The target is a cupin domain-containing protein from an unclassified Streptomyces, possibly just one domain of it.

Target sequence: MAGLVRKNFDSADETRPFRDGTGRLDLLMTNGGPVGRAVFEPGWHWTEHVGPLVGTDRCTAAHTAYMVSGRMKIVMDDGESTEYAAGDFMEVAPGHDAWVVGDEACVVLDWTGFGDYAKPRSG

Starting nanobody, numbered sequentially along the chain: QVQLQESGGGLVQAGGSLRLSCAASERLSNIYKAGWFRQAPGREREFLAQILIKFNIKYYAESVKDRTTISRDNAKNTVYLEMNNLNADDTGIYFCAAAKKARPGSGYDYDYWGQGTQVTVSS

Folding the sequences together gives this model.
Amino acid sequence: MAGLVRKNFDSADETRPFRDGTGRLDLLMTNGGPVGRAVFEPGWHWTEHVGPLVGTDRCTAAHTAYMVSGRMKIVMDDGESTEYAAGDFMEVAPGHDAWVVGDEACVVLDWTGFGDYAKPRSG
Amino acid sequence: QVQLQESGGGLVQAGGSLRLSCAASERLSNIYKAGWFRQAPGREREFLAQILIKFNIKYYAESVKDRTTISRDNAKNTVYLEMNNLNADDTGIYFCAAAKKARPGSGYDYDYWGQGTQVTVSS
Repeated sequence: MAGLVRKNFDSADETRPFRDGTGRLDLLMTNGGPVGRAVFEPGWHWTEHVGPLVGTDRCTAAHTAYMVSGRMKIVMDDGESTEYAAGDFMEVAPGHDAWVVGDEACVVLDWTGFGDYAKPRSG
Repeated sequence: QVQLQESGGGLVQAGGSLRLSCAASERLSNIYKAGWFRQAPGREREFLAQILIKFNIKYYAESVKDRTTISRDNAKNTVYLEMNNLNADDTGIYFCAAAKKARPGSGYDYDYWGQGTQVTVSS
């Protein structure tokens, strides 16, 4: 196994669009698993634009991520919530909803939870 | 208002390459995204590539991704399209497009369009 890996999200190994043109996830497959770059457009809401694709009411993925740009509200199933903004490091437990706040796109890098994110349910 | 001017079209031999330029009437830092489209005779306009200017994030149509590059030069207020290994099916009018802001629910719509530049691929 080579000790150096070079990949670019502009030539992603896999791309998963969200519903209604509200963004997309670009995935790189690495030795340590998938790493994602997601663009969430204004108006994006997990329950509306991702939930139907994966067949759940809430996001069940854990995330370790970095907010490159934009603002996003995240609400946990127990009611805990926060708004993340550009520059924030994010740890998000399973069981949440989320939406873009304001009129700027959110750009997020995530190295834990995007493997099955926005993947249509098979069969 | 953003005005867009394409250049670099003309006659190209099959197997050759094209490099198109799109000069914008204002600084690229004021533009959220730019894209390239083409329209062959008798066909609908086809998406080729998009760049999110601030982030240098690039998207490509699957049919052309292996031979196409979109880029920008902020100092020249110009967006570029390069395409290699041209064939007769690449003949058409190539359009530059731009949007100044991200839009709710529609991340791929454009507000401003150039007049287009003709590319003709000869055998």

All structures and binding changes here are computed rather than measured, and reflect how a structure prediction model scores each variant's interface.

## Design 1

A102->P with R103->N, both in CDR3, gives a poorer predicted binder than the starting nanobody, which remains the reference. In the reference, A102 rests against the target's loop residue P42, and R103 only grazes target E41 and P42. The variant cannot be placed reliably, and these modest contacts do not explain the drop.

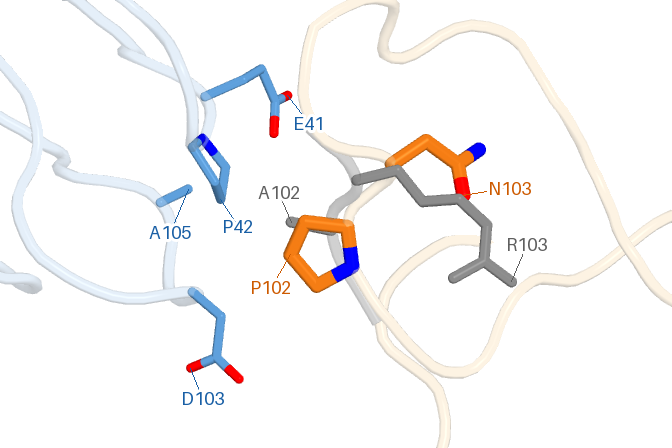
A102->P and R103->N near target E41, P42 and D103, with old side chains gray, new ones orange and target residues blue. These views use one predicted model apiece and draw its polar contacts as dashes; the text goes by what most predictions agree on, which may be fewer bonds.

## Design 2

With K58->N in CDR2 and Y108->L in CDR3, predicted affinity falls. K58 lies against target D10 and makes a backbone hydrogen bond with it, while Y108 just brushes target R24. The new binding mode is uncertain, but losing a long, positive side chain beside an aspartate may contribute.

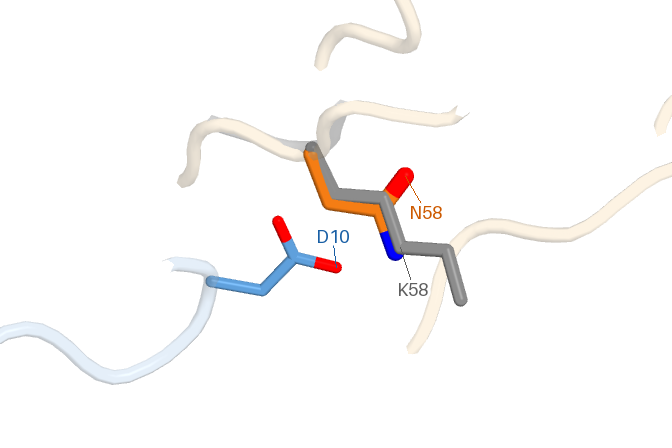
K58->N beside target D10, with the variant laid onto the reference pose.

## Design 3

Y32->R, K58->H and Y108->S together rank far lower. Y32, in CDR1, hydrogen bonds to target E41 and sits against target A105. Arginine could in principle pair with the glutamate, but it lacks tyrosine's flat ring. The residue at target D10 and the one near R24 change too, and with no dependable pose the loss cannot be divided among them.

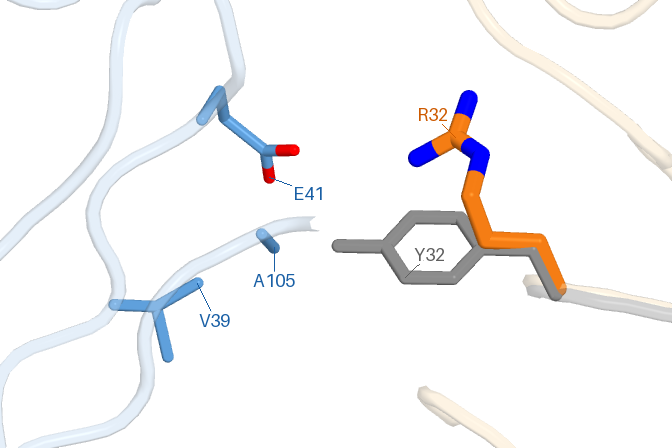
Y32->R near target V39, E41 and A105, superimposed on the reference pose.

## Design 4

The combination of Y32->R, P104->W and S106->Y is predicted to be strongly deleterious. Besides removing the tyrosine at target E41 again, it puts large rings where P104 meets target P42 and where S106 skims target D20 and G21. Crowding against these loops is plausible, though the complex is too uncertain to show it.

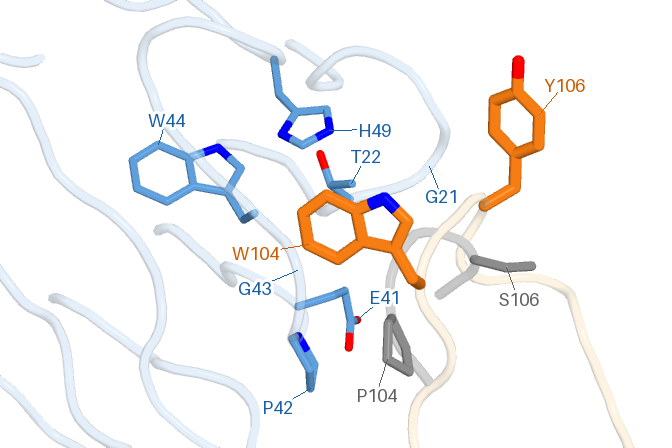
P104->W and S106->Y near target G21, T22, P42 and G43, overlaid on the reference pose.

## Design 5

A102->L plus S106->N is far inferior by the score, and no clear docking emerges. S106 has only marginal contact with target D20 and G21, whereas A102 sits directly against target P42. Leucine may need more room than that spot offers, though it is not tested alone.

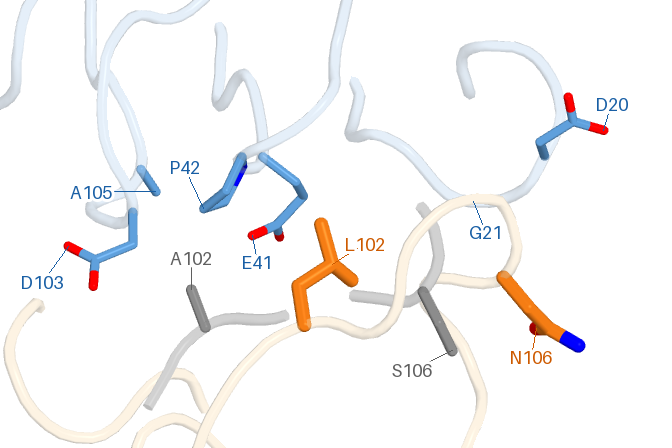
A102->L and S106->N with target D20, G21, E41 and P42.

## Design 6

F55->H in CDR2 and P104->R in CDR3 make a better predicted binder. F55 lies against the target's strand residues S69 and V107. H55 gives up the V107 contact but stays against S69 and hydrogen bonds to it, as a ring with polar nitrogens can. R104 meets target G43, where the proline met P42. Either substitution could account for the gain, and both pass into the new reference.

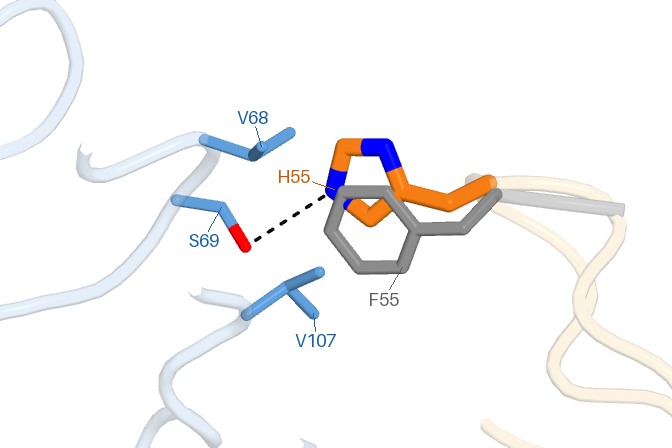
F55->H beside target V68, S69 and V107.

## Design 7

Predicted affinity falls steeply with A102->Y and Y108->T. In the current reference, A102 still touches target P42, and Y108 rests against target G21. The variant has no trustworthy pose. Tyrosine at 102 may be too bulky, as suspected for leucine, although shrinking residue 108 could also matter.

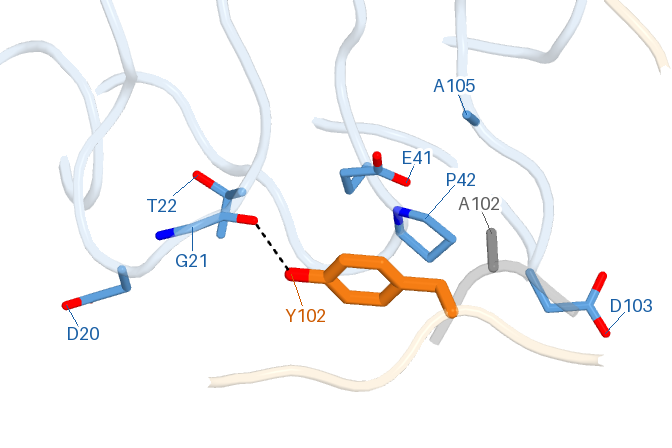
A102->Y near target T22, E41, P42 and D103.

## Design 8

Y32->N, A102->I and R104->I yield a much poorer predicted binder, whose position on the target is unresolved. All three original residues contact the same stretch of target loop: Y32 at E41, A102 at P42 and R104 at G43. Asparagine probably cannot match tyrosine's reach for the E41 hydrogen bond, and isoleucine adds branched bulk at 102 and removes the charge at 104.

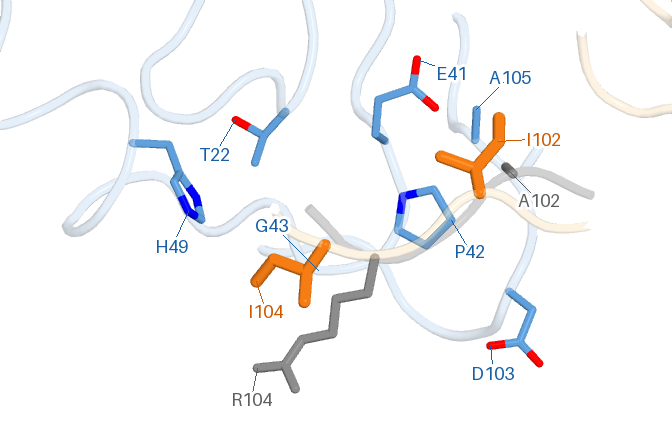
R104->I and A102->I around target E41, P42, G43 and D103.

## Design 9

K58->N paired with G105->R ranks far below the reference. The first again alters the residue at target D10. The second replaces a CDR3 glycine lying at the edge of contact with target D20, T22 and P42. The pose is unreliable, but a side chain here might crowd the target or forbid a backbone turn that glycine allows.

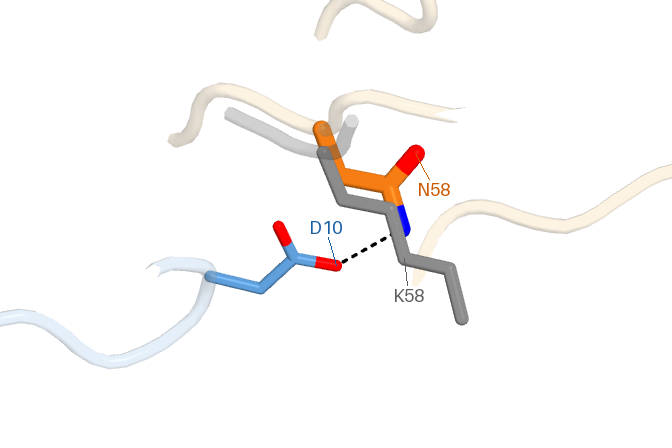
K58->N next to target D10.

## Design 10

With K58->P and S106->K, predicted affinity rises sharply, and this design becomes the reference. The nanobody shifts on the target. P58 still lies against target D10, but its backbone hydrogen bond is now with target R24. K106 only grazes target D20, where the serine had no consistent contact.

Elsewhere, binder K33 forms a salt bridge with target E41, and binder K54 forms one with target E104. H55 trades its close fit against target S69 for one against target V107, and L52 eases away from target V39. Position 58 evidently does not need a positive charge. Proline may hold CDR2 in a favorable shape, although its effect is not separated from that of K106.

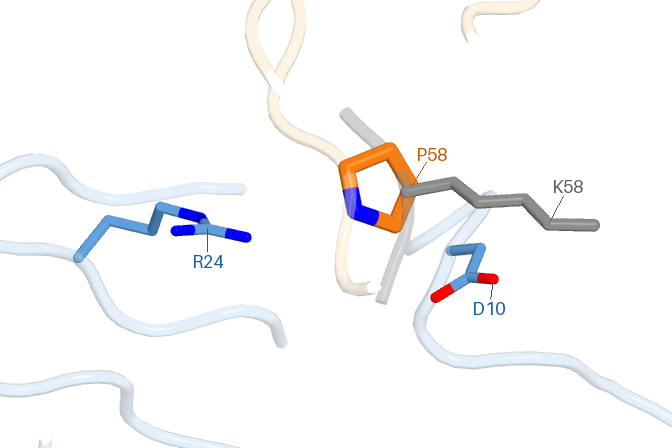
K58->P with target D10 and R24.

## Design 11

The CDR3 substitutions A102->P, R103->N and Y108->D are together predicted to be beneficial, and all three are carried forward. P102 keeps the contact with target P42. N103 and D108 make no lasting contact, so R103's light touch on P42 goes, as do Y108's contacts with target D20 and G21, including a hydrogen bond to the G21 backbone.

H55 gains contact with target A105, while the K33 salt bridge and binder G105's backbone hydrogen bond with target P42 disappear. R104 leaves target G43 and now lies against P42, hydrogen bonds to the backbone of target G102 and forms a salt bridge with target D103. These interactions may offset the losses. The same substitutions at 102 and 103 rank lower in design 1, so their effect appears to depend on the surrounding sequence.

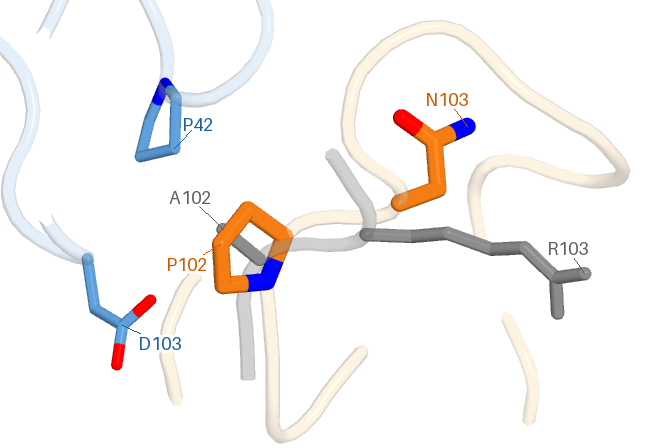
A102->P and R103->N beside target P42 and D103.

## Design 12

N56->L, I57->V and G105->N give a much poorer predicted binder with no well-defined placement. N56 and G105 make only glancing contacts, but I57, in CDR2, nestles against R37, V39 and V107 on the target's strands. Valine is one carbon smaller and may fill that patch less well. Losing the glycine is an equally possible cause.

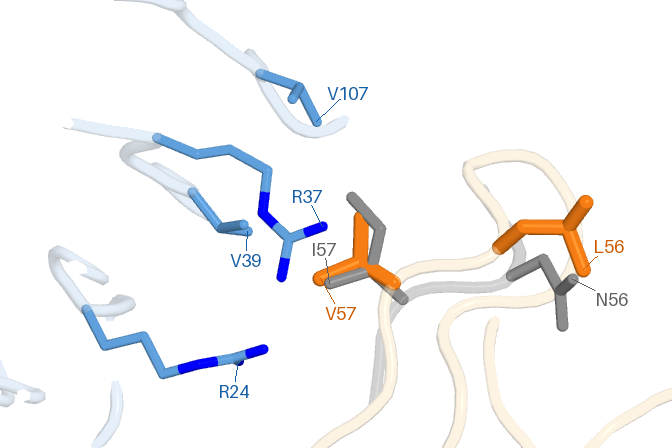
I57->V and N56->L near target R24, R37, V39 and V107.

## Design 13

I57->T with P58->E is predicted to be highly deleterious. Threonine brings a smaller, polar side chain to the largely nonpolar patch that I57 covers. Glutamate removes proline's backbone constraint and introduces a negative charge near target D10. Both are plausible penalties, but the pose is too doubtful to confirm either.

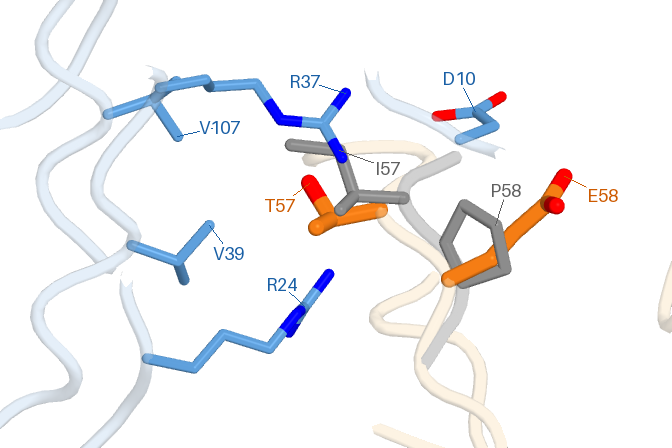
I57->T and P58->E near target D10, R24, R37, V39 and V107, laid onto the reference pose.

## Design 14

Y59->L, P102->N and R104->F rank much lower, and the model finds no convincing arrangement. Y59, in CDR2, lies across target T15 and R24, where a flat ring is well suited to the arginine. P102 and R104 both contact target P42. Phenylalanine can supply neither R104's hydrogen bond to target G102 nor its salt bridge with target D103.

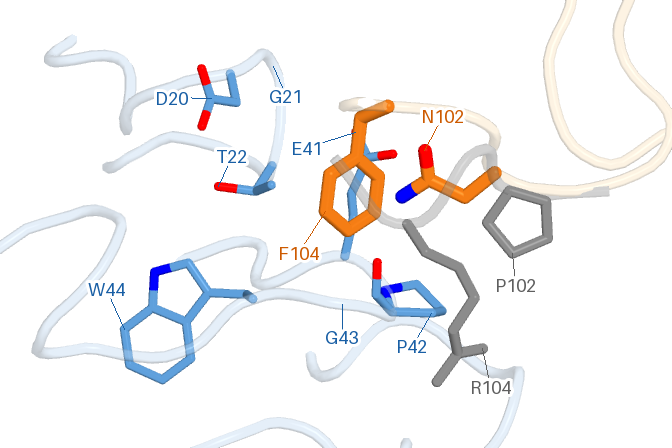
R104->F and P102->N near target E41, P42 and G43, superimposed on the reference pose.

## Design 15

For P58->V, Y59->P and G105->L, predicted affinity drops heavily. The first two replace the binder's contacts with target D10, T15 and R24, moving the proline one place along and removing the aromatic ring. The third adds bulk near target D20, T22 and P42. Without a credible pose, none can be singled out.

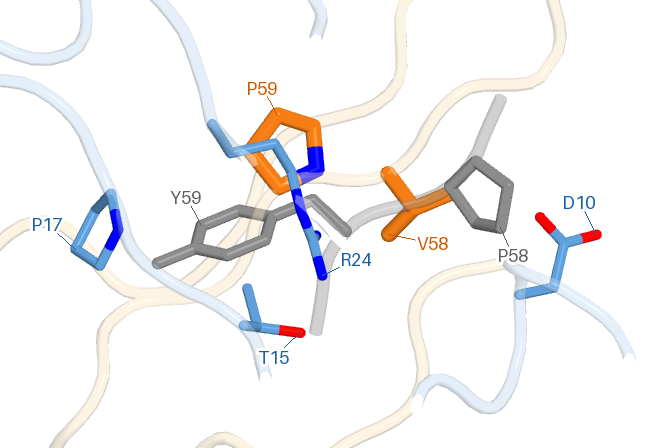
Y59->P and P58->V with target D10, T15, P17 and R24.

## Design 16

A variant carrying Y59->N and G105->L is greatly inferior by the score and has no settled binding mode. P58 is intact here, so keeping it is not enough. Asparagine would probably cover less of target T15 and R24 than tyrosine does, and leucine again takes the place of the CDR3 glycine.

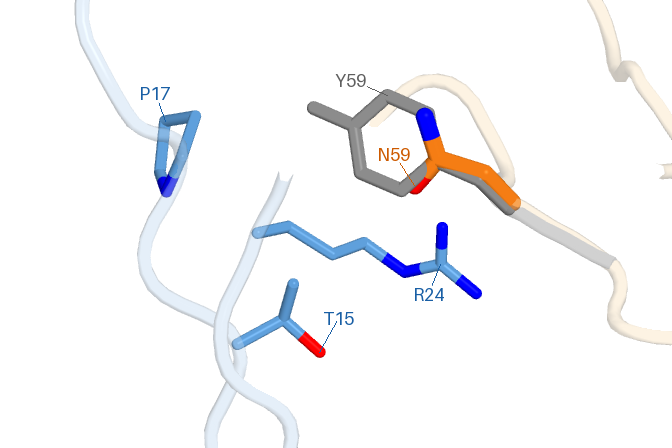
Y59->N beside target T15, P17 and R24.

## Design 17

K33->S, L52->I and I57->R produce a far poorer predicted binder. The pose shifts, with R57 keeping target V39 but leaving target R37 and V107 and forming a salt bridge with target E41. I52 also presses against E41, which L52 only brushed, and S33 loses the lysine's faint contact with it.

Binder F47 gains contacts with target D20 and G21, and Q50 hydrogen bonds to the G21 backbone. However, Y32 loses its hydrogen bond and contact with E41, and K54 loses its salt bridge with target E104. The new interactions apparently do not make up for those they displace.

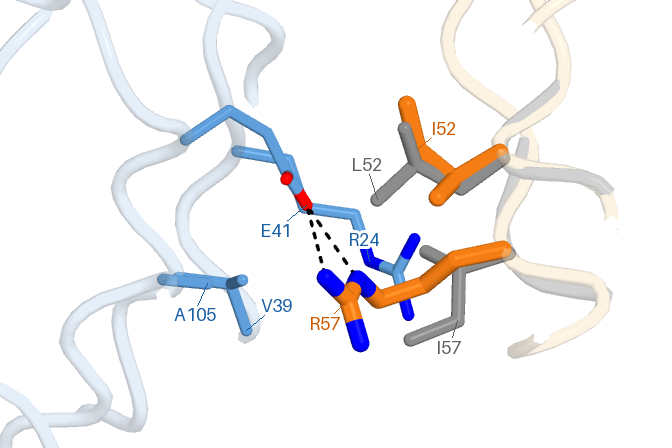
I57->R and L52->I near target R24, V39, E41 and A105, with the old binder laid onto the new pose.

## What the predictions favor

Design 11 is the best overall, ranking far above the starting nanobody with a confidently predicted interface. It carries F55->H, K58->P, A102->P, R103->N, P104->R, S106->K and Y108->D.

Final sequence: QVQLQESGGGLVQAGGSLRLSCAASERLSNIYKAGWFRQAPGREREFLAQILIKHNIPYYAESVKDRTTISRDNAKNTVYLEMNNLNADDTGIYFCAAAKKPNRGKGDDYDYWGQGTQVTVSS

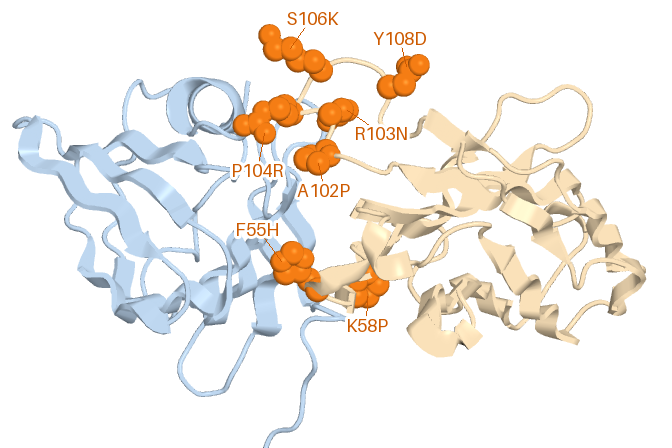
The final complex, with the target pale blue, the binder pale orange and side chains that differ from the start as orange spheres.

Every substitution is tested alongside others, so preferences at single positions are inferences. In CDR2, the predictions favor isoleucine at 57 for the patch formed by target R37, V39 and V107, proline at 58 by target D10 and R24, and an aromatic ring at 59 over target T15 and R24. A polar ring at 55 can hydrogen bond to target S69 while contacting target A105 and V107, and a positive side chain at 54 pairs with target E104.

At the target's loops, they favor tyrosine at binder position 32 for E41, a compact alanine or proline at 102 against P42, and arginine at 104 to reach target G102 and D103. Binder positions 103, 106 and 108 need no substantial contact in the best design.

The changes to avoid are bulky residues at 102, hydrophobic replacements at 104, smaller or charged residues at 57, and loss of Y32, Y59 or G105. Every design containing one of these has much lower predicted affinity than its reference.